The nanobody covered a patch of loops, one helix and a neighbouring strand on a thioredoxin domain-containing protein from Rikenellaceae. Every structure and every change in binding described here was predicted by computation, and none was checked by measurement. Residues are numbered sequentially along each chain, without an antibody numbering scheme.

Target sequence, possibly one domain of the protein: MAILAIPLHAQRLVIGERVPDLNITQWLNGAPVSDGKAVMVEFYHSSNPKGAERLAQLDELAKSYGDRLAVIVVTREKDDAVISSLLGGNPSYRVGYDGDGSVFSAFSARYVPYSVIYDKRGRILWVGNPSSLSAADVADIIH

Starting nanobody: EVQLVESGGGLVQAGGSLRLSCVASGIISNSDILAWYRQPPGNERDWVATIWRSLTFYADSVKGRFTVSRDNAKNTLYLQMNSLEPEDTATYYCWDQSRSIWGQGTLVTVSS

Predicted complex (target, then binder):
């Protein structure tokens, strides 16, 4: 069992509570259109051996549910190869750059893949490792 | 404080070309994430293109027709717009995402 040292006021996100402000100002392929939609924020790192498969799944979610779901991928990596992998397929998800790690920290993203799904009012619907989430699961969560 | 000034907009017939410039009053570098957005009349501001270092990304609606580039020695961001269509009519803005600064915009009107 790995025990994380959590500073005062740096807590896990809790379903039903208000999501932290998504303070991303650096969008690589345009800011997302999230007004009136649920939002899925997934934290990415190239060390995930299944990263390419996960990005393809996120792209499919963004295409299939784009009218009800804004899909956002957050990266701290600036390596050209990593950025090209995130964006080379001209995906429908939006990529935010978190160079100083403040968004990772605010969302308590301590492992990858890590996702937070919240509704249009900013209430957390789901949080955790999305590896077991199917598209149908996501559709049920944002219902 | 750094300012961005767009120029090069105007009236052009469909099929034509324009080159937009965005001059920064401060130094821009490869580490800056710079973008073009456009606002069609009566609509929201839409993303057009991003440049970061040698990487460029384009909205589907402009890919293959528009090219973003920069000249860091001149502190200038460019947008080359080819094969213009009436749907490209908009006020075009440059955006320095690293500094959260918008330009004032330059109007492009594409007539049929």
């Amino acid at each position: 069992m790995a025990i994380l040292a959590i500073p005062l006021h740096a807590q896990r996100l809790v379903i039903g509570e208000r999501v932290p402000d998504l303070n991303i100002t650096q969008w690589l392929n345009g800011a997302p259109v999230s007004d009136g939609k649920a939002v899925m924020v997934e934290f990415y790192h190239s060390s995930n051996p299944k990263g390419a498969e996960r990005l393809a799944q996120l792209d499919e979610l963004a295409k299939s549910y784009g009218d009800r779901l804004a899909v956002i991928v957050v990266t701290r990596e600036k390596d050209d190869a990593v950025i090209s992998s995130l964006l080379g397929g001209n995906p429908s998800y939006r990529v935010g750059y978190d160079g100083d790690g403040s968004v990772f920290s605010a969302f308590s993203a301590r492992y990858v893949p890590y996702s937070v799904i919240y509704d249009k009012r900013g209430r957390i619907l789901w949080v955790g490792n999305p590896s077991s989430l199917s598209a149908a699961d996501v559709a049920d969560i944002i219902h | 404080e750094v300012q961005l000034v767009e120029s090069g907009g105007g009236l052009v017939q469909a099929g034509g070309s324009l080159r937009l410039s965005c001059v920064a009053s401060g130094i821009i570098s490869n580490s800056d994430i710079l973008a073009w957005y456009r606002q069609p009349p009566g609509n929201e501001r839409d993303w057009v293109a991003t440049i970061w270092r040698s990487l460029t990304f384009y909205a589907d609606s402009v890919k293959g027709r528009f090219t973003v580039s920069r000249d860091n020695a001149k502190n200038t961001l460019y947008l080359q717009m080819n094969s213009l269509e009436p749907e490209d009519t908009a006020t075009y803005y440059c955006w320095d995402q690293s500094r959260s600064i918008w330009g004032q915009g330059t109007l492009v009107t594409v007539s049929s």

At the outset, the binder's CDR2 lay against target L28 and the stretch from K78 to L87, while CDR3 met target Q26 and W27. Each step altered the nanobody in the best design so far and was compared with that design.

The first step, W95Y+S98T in CDR3, was predicted to stabilize the complex. W95 had only grazed target T25, and tyrosine made no lasting contact. Threonine gave up the serine's hydrogen bond to target Q26, and binder Y37 lost its bond to the target A31 backbone. These losses did not explain the gain, but both changes were carried forward.

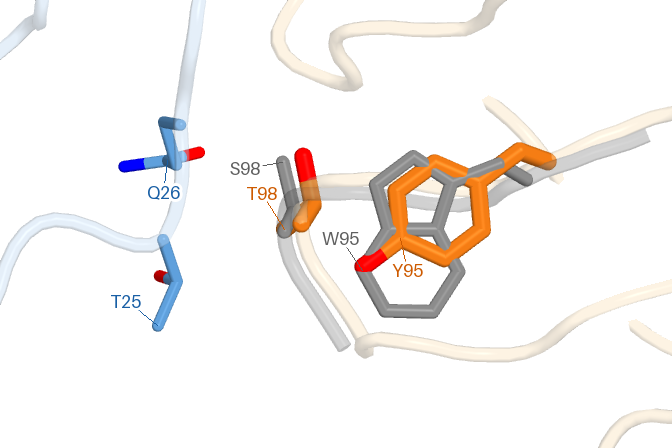
W95Y+S98T is shown beside target T25 and Q26, with old side chains gray, new ones orange and target residues blue. In every panel, a dashed line is a polar contact in that particular model; the text follows the consensus of the predictions, so the two can differ.

For F57L+S100N, predicted binding was much weaker, and no reliable pose emerged. In CDR2, F57 had rested on target I83 and L87, whereas S100 in CDR3 had merely brushed target T25. Leucine may have covered the two hydrophobic helix residues less well than a broad ring did.

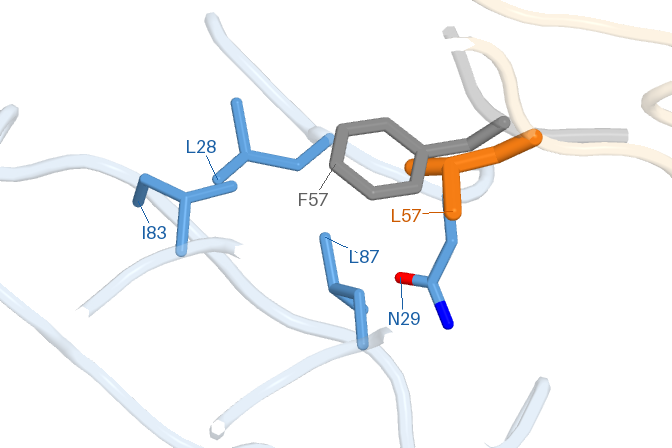
F57L is shown with target L28, N29, I83 and L87.

R53S+L55Y in CDR2 was strongly disfavored by the calculation, which could not place the binder with confidence. R53 had formed a salt bridge with target D80, packed against target K78 and hydrogen-bonded to its backbone. L55 had leaned on target D80 and I83. Serine lacked arginine's reach and charge, and tyrosine added bulk, so either could have been responsible.

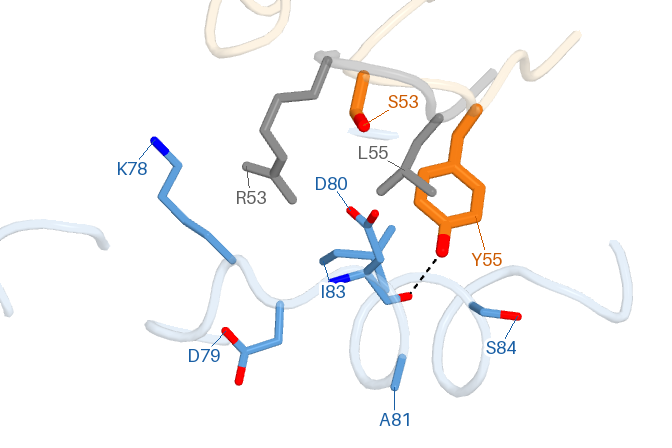
R53S+L55Y is shown with target K78, D80, I83 and S84.

The predicted effect of S54N+Y58N, also in CDR2, was strongly negative, leaving the pose uncertain. S54 had hydrogen-bonded to target D80, and Y58 had lightly touched target N90. Asparagine can donate a hydrogen bond too, but its longer side chain may not have suited the serine's place.

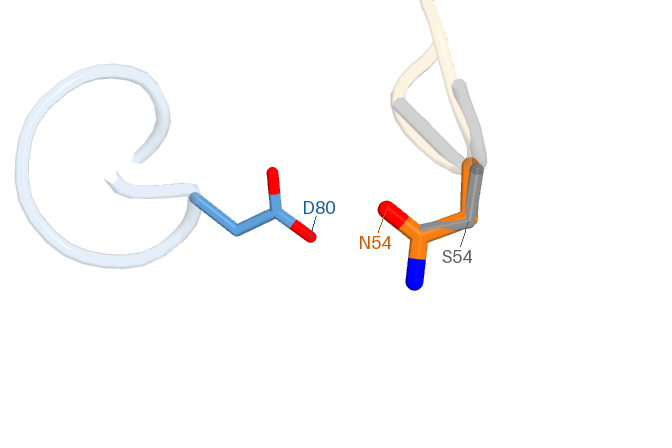
S54N is shown with target D80.

With I28T+S29L in CDR1, predicted binding was stronger, and the pair was kept. Neither position held a steady contact with the target before or after. Elsewhere, binder T98 gained a hydrogen bond to target Q26, while binder R53 stopped packing against target K78. Any benefit was presumably indirect, perhaps through the shape of the loop.

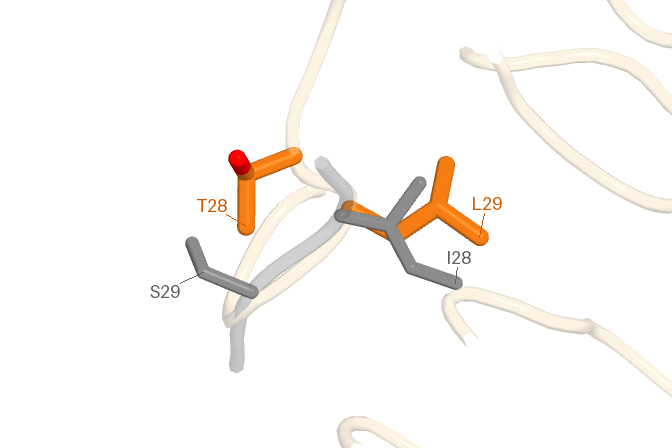
I28T+S29L is shown with no target residue close enough to be drawn.

L55F+F57Y was predicted to destabilize the complex severely, and no dependable pose was found. The original CDR2 residues had together covered target D80, I83 and L87. A ring at binder position 55 and an added hydroxyl at 57 may have crowded this largely hydrophobic contact or made it too polar.

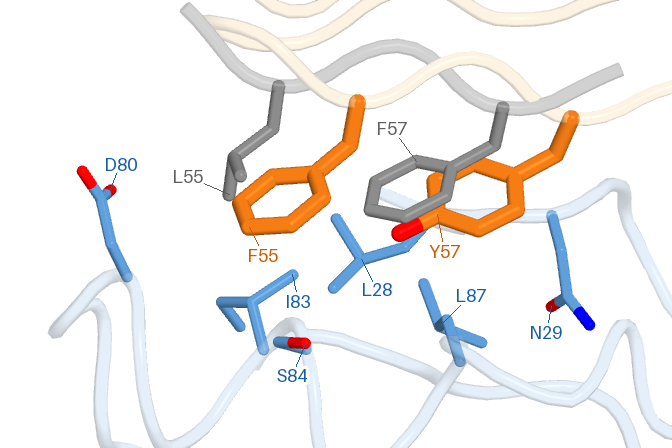
L55F+F57Y is shown with target D80, I83, S84 and L87.

The calculation heavily disfavored Q97I+T98N in CDR3. Q97 had packed against target W27 and hydrogen-bonded to its backbone; isoleucine, with no polar side-chain atoms, instead met target L28 and bonded to Q26 through its own backbone. N98 only skimmed target Q26 and K78, losing threonine's hydrogen bond. Binder I33 also left target Q26 and Y97, and binder W52 left target L28, suggesting a wider loosening.

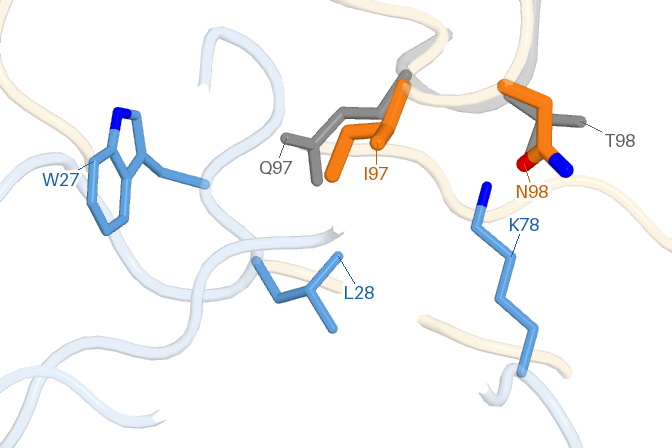
Q97I+T98N is shown with target W27, L28 and K78, the old binder laid onto the new pose.

T50V+F57I in CDR2 made predicted binding far weaker and yielded no trustworthy pose. T50 had packed against target L28 and hydrogen-bonded to its backbone. Valine has nearly the same shape but no hydroxyl, while isoleucine removed the ring that had covered target I83 and L87. The two losses could not be separated.

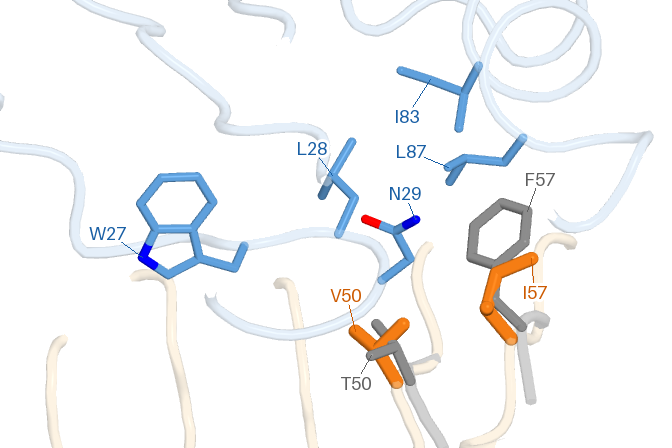
T50V+F57I is shown with target W27, L28, I83 and L87.

S54A+L55V likewise had a large negative predicted effect, with the binder's placement unresolved. Alanine lacked the hydroxyl for bonding to target D80, and valine was shorter than the leucine that had reached target D80 and I83. Trimming these CDR2 residues thus seemed no more suitable than enlarging them.

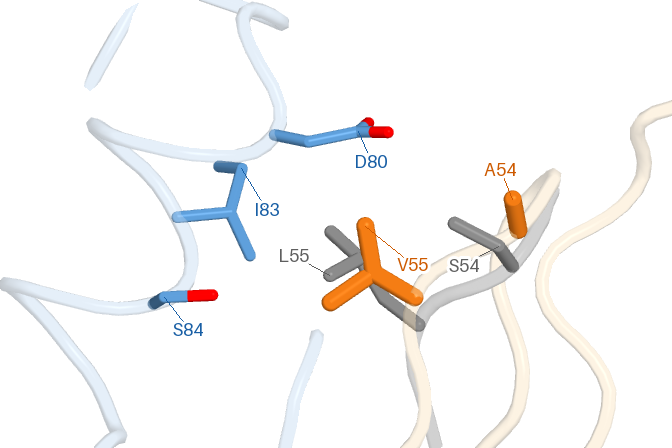
S54A+L55V is shown with target D80, I83 and S84.

W52I+S54K was predicted to destabilize the complex greatly. The indole of W52 had spanned target L28, K78, I83 and Y97, of which isoleucine retained only L28. Despite its complementary charge, K54 hardly met target D80, where serine had made a hydrogen bond. Binder I33 lost target Y97, and binder T98 its bond to target Q26. The smaller side chain at 52 probably left the middle of the interface underfilled.

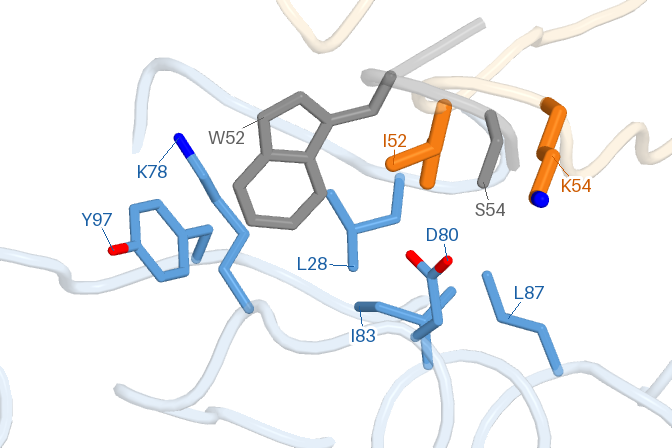
W52I+S54K is shown with target L28, K78, D80, I83 and Y97.

Predicted binding was much weaker for R53F+Q97E, which could not be positioned reliably. Phenylalanine could supply neither arginine's salt bridge to target D80 nor its side-chain hydrogen bonding near target K78. Glutamate kept glutamine's shape but exchanged a hydrogen-bond donor for a negative charge, possibly a poor match for the target W27 backbone.

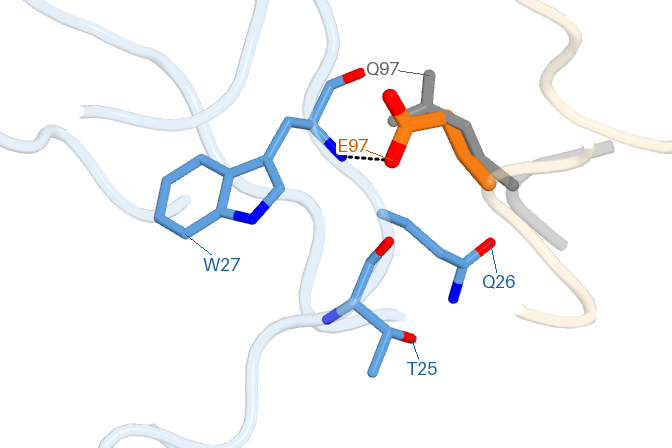
Q97E is shown with target T25, Q26 and W27.

R53W+F57L was also strongly disfavored by the calculation and gave no settled pose. Tryptophan offered size but no positive charge for target D80, and leucine again replaced the ring over target I83 and L87. Since F57L had already appeared in a disfavored pair, this step said little about tryptophan alone.

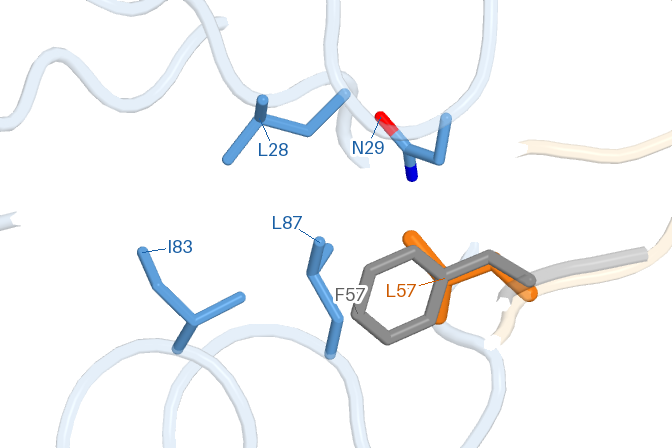
F57L is shown with target L28, N29, I83 and L87.

For F57Y+Q97I, the predicted effect was sharply negative. The pose shifted, with Y57 keeping target L87 but losing I83, and I97 only grazing target Q26 and W27 without glutamine's hydrogen bond. Binder S100 gained a bond to target Q26, but binder I33 came away from target Q26 and Y97, and binder T50 no longer packed against target L28. One new bond apparently could not repay so much lost packing.

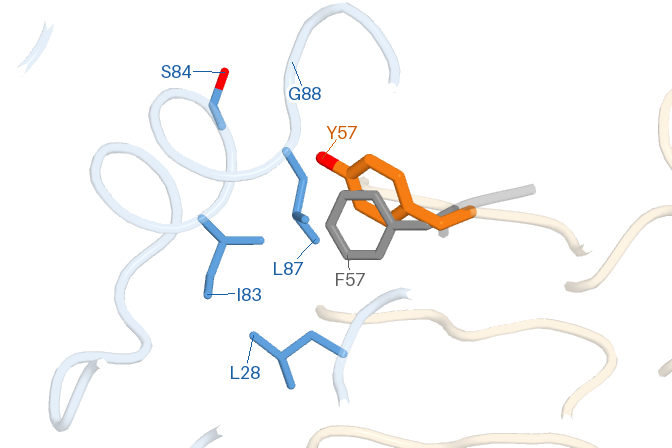
F57Y is shown with target L28, I83, S84 and L87.

Y95V+S100N in CDR3 was favored by the calculation, and both changes were retained. Valine, like tyrosine, made no steady target contact, but N100 packed against target T25, which serine had scarcely reached. The backbone of binder Q97 gained a hydrogen bond to T25, binder Y37 settled against target G30, and binder R53 regained its packing with target K78. The presence of S100N here pointed toward F57L as the liability in their earlier pairing, although the surrounding sequence differed.

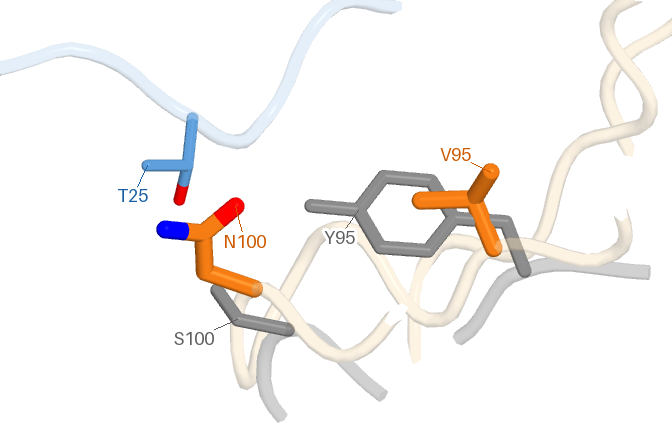
Y95V+S100N is shown with target T25.

Y58S+A59G in CDR2 weakened predicted binding. The backbone of Y58 had hydrogen-bonded to target N90, which serine only brushed, as did both alanine and glycine at 59. Binder D32 gained a salt bridge to target K78, and binder W52 a bond to target D80. However, binder Q97 exchanged its bonds to target T25 and W27 for a different one to the T25 backbone, and binder T98 lost its bond to target Q26. Added flexibility may have disturbed how the binder sat.

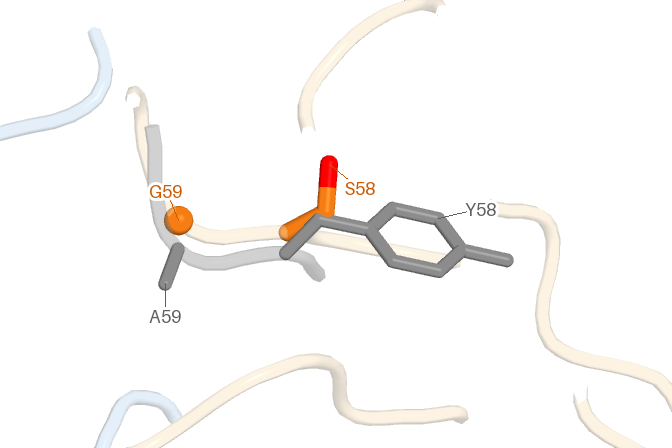
Y58S+A59G is shown with no target residue close enough to be drawn.

Q97I+T98D was predicted to destabilize the complex substantially. Glutamine's bonds to target T25 and W27 disappeared, as did threonine's packing against target Q26. Both new residues bonded to Q26 through their backbones, and isoleucine also packed against it. CDR2 gained contacts with target D80 and S84, but binder I33 lost target Q26 and Y97, and binder Y37 its bond to the target A31 backbone. I33 had lost that packing in every design carrying Q97I, suggesting that glutamine helped to align the interface.

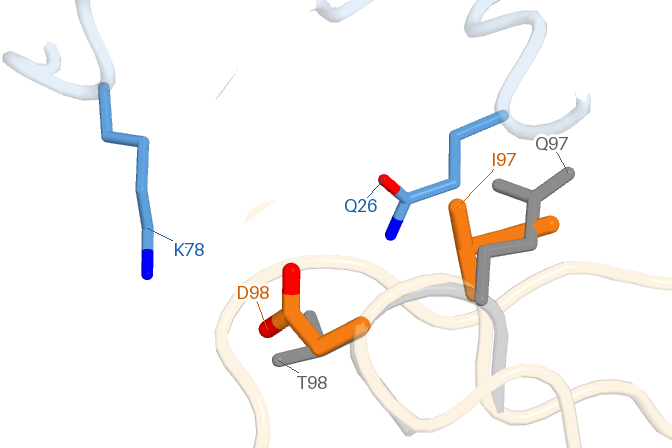
Q97I+T98D is shown with target Q26 and K78, the old binder laid onto the new pose.

The best design overall came from the Y95V+S100N step and differed from the start by I28T+S29L+W95V+S98T+S100N. Its interface was modelled with confidence, and its predicted binding was much stronger than that of the starting nanobody.

Final nanobody: EVQLVESGGGLVQAGGSLRLSCVASGITLNSDILAWYRQPPGNERDWVATIWRSLTFYADSVKGRFTVSRDNAKNTLYLQMNSLEPEDTATYYCVDQTRNIWGQGTLVTVSS

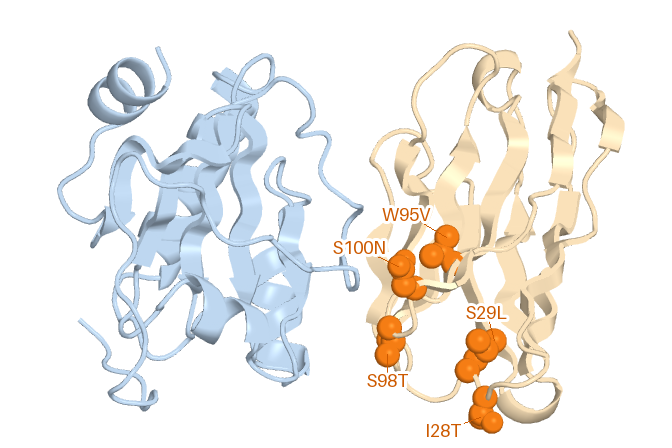
The whole final complex is shown with the target pale blue, the binder pale orange and side chains that differ from the start as orange spheres.

Because changes came in pairs, preferences at single positions remained inferences. The predictions favored an intact hydrophobic core, with binder I33 and the broad W52 over target L28 and Y97, and the medium-sized L55 and hydroxyl-free ring of F57 on the helix around target I83. Beside it, they favored a long cation, R53, and a small hydroxyl, S54, facing target D80. Along the target's loop from T25 to A31, the preferred partners were neutral and polar: binder T50, Q97 and Y37 bonding to its backbone, T98 to Q26, and N100 resting on T25. Binder W47 covered target N29 and G30, and binder Y58 and D60 held target N90. The calculations argued against replacing the CDR2 contact residues, even conservatively, or putting isoleucine or glutamate at binder position 97. The predicted gains came instead from the margins, in CDR1 and the CDR3 positions flanking Q97.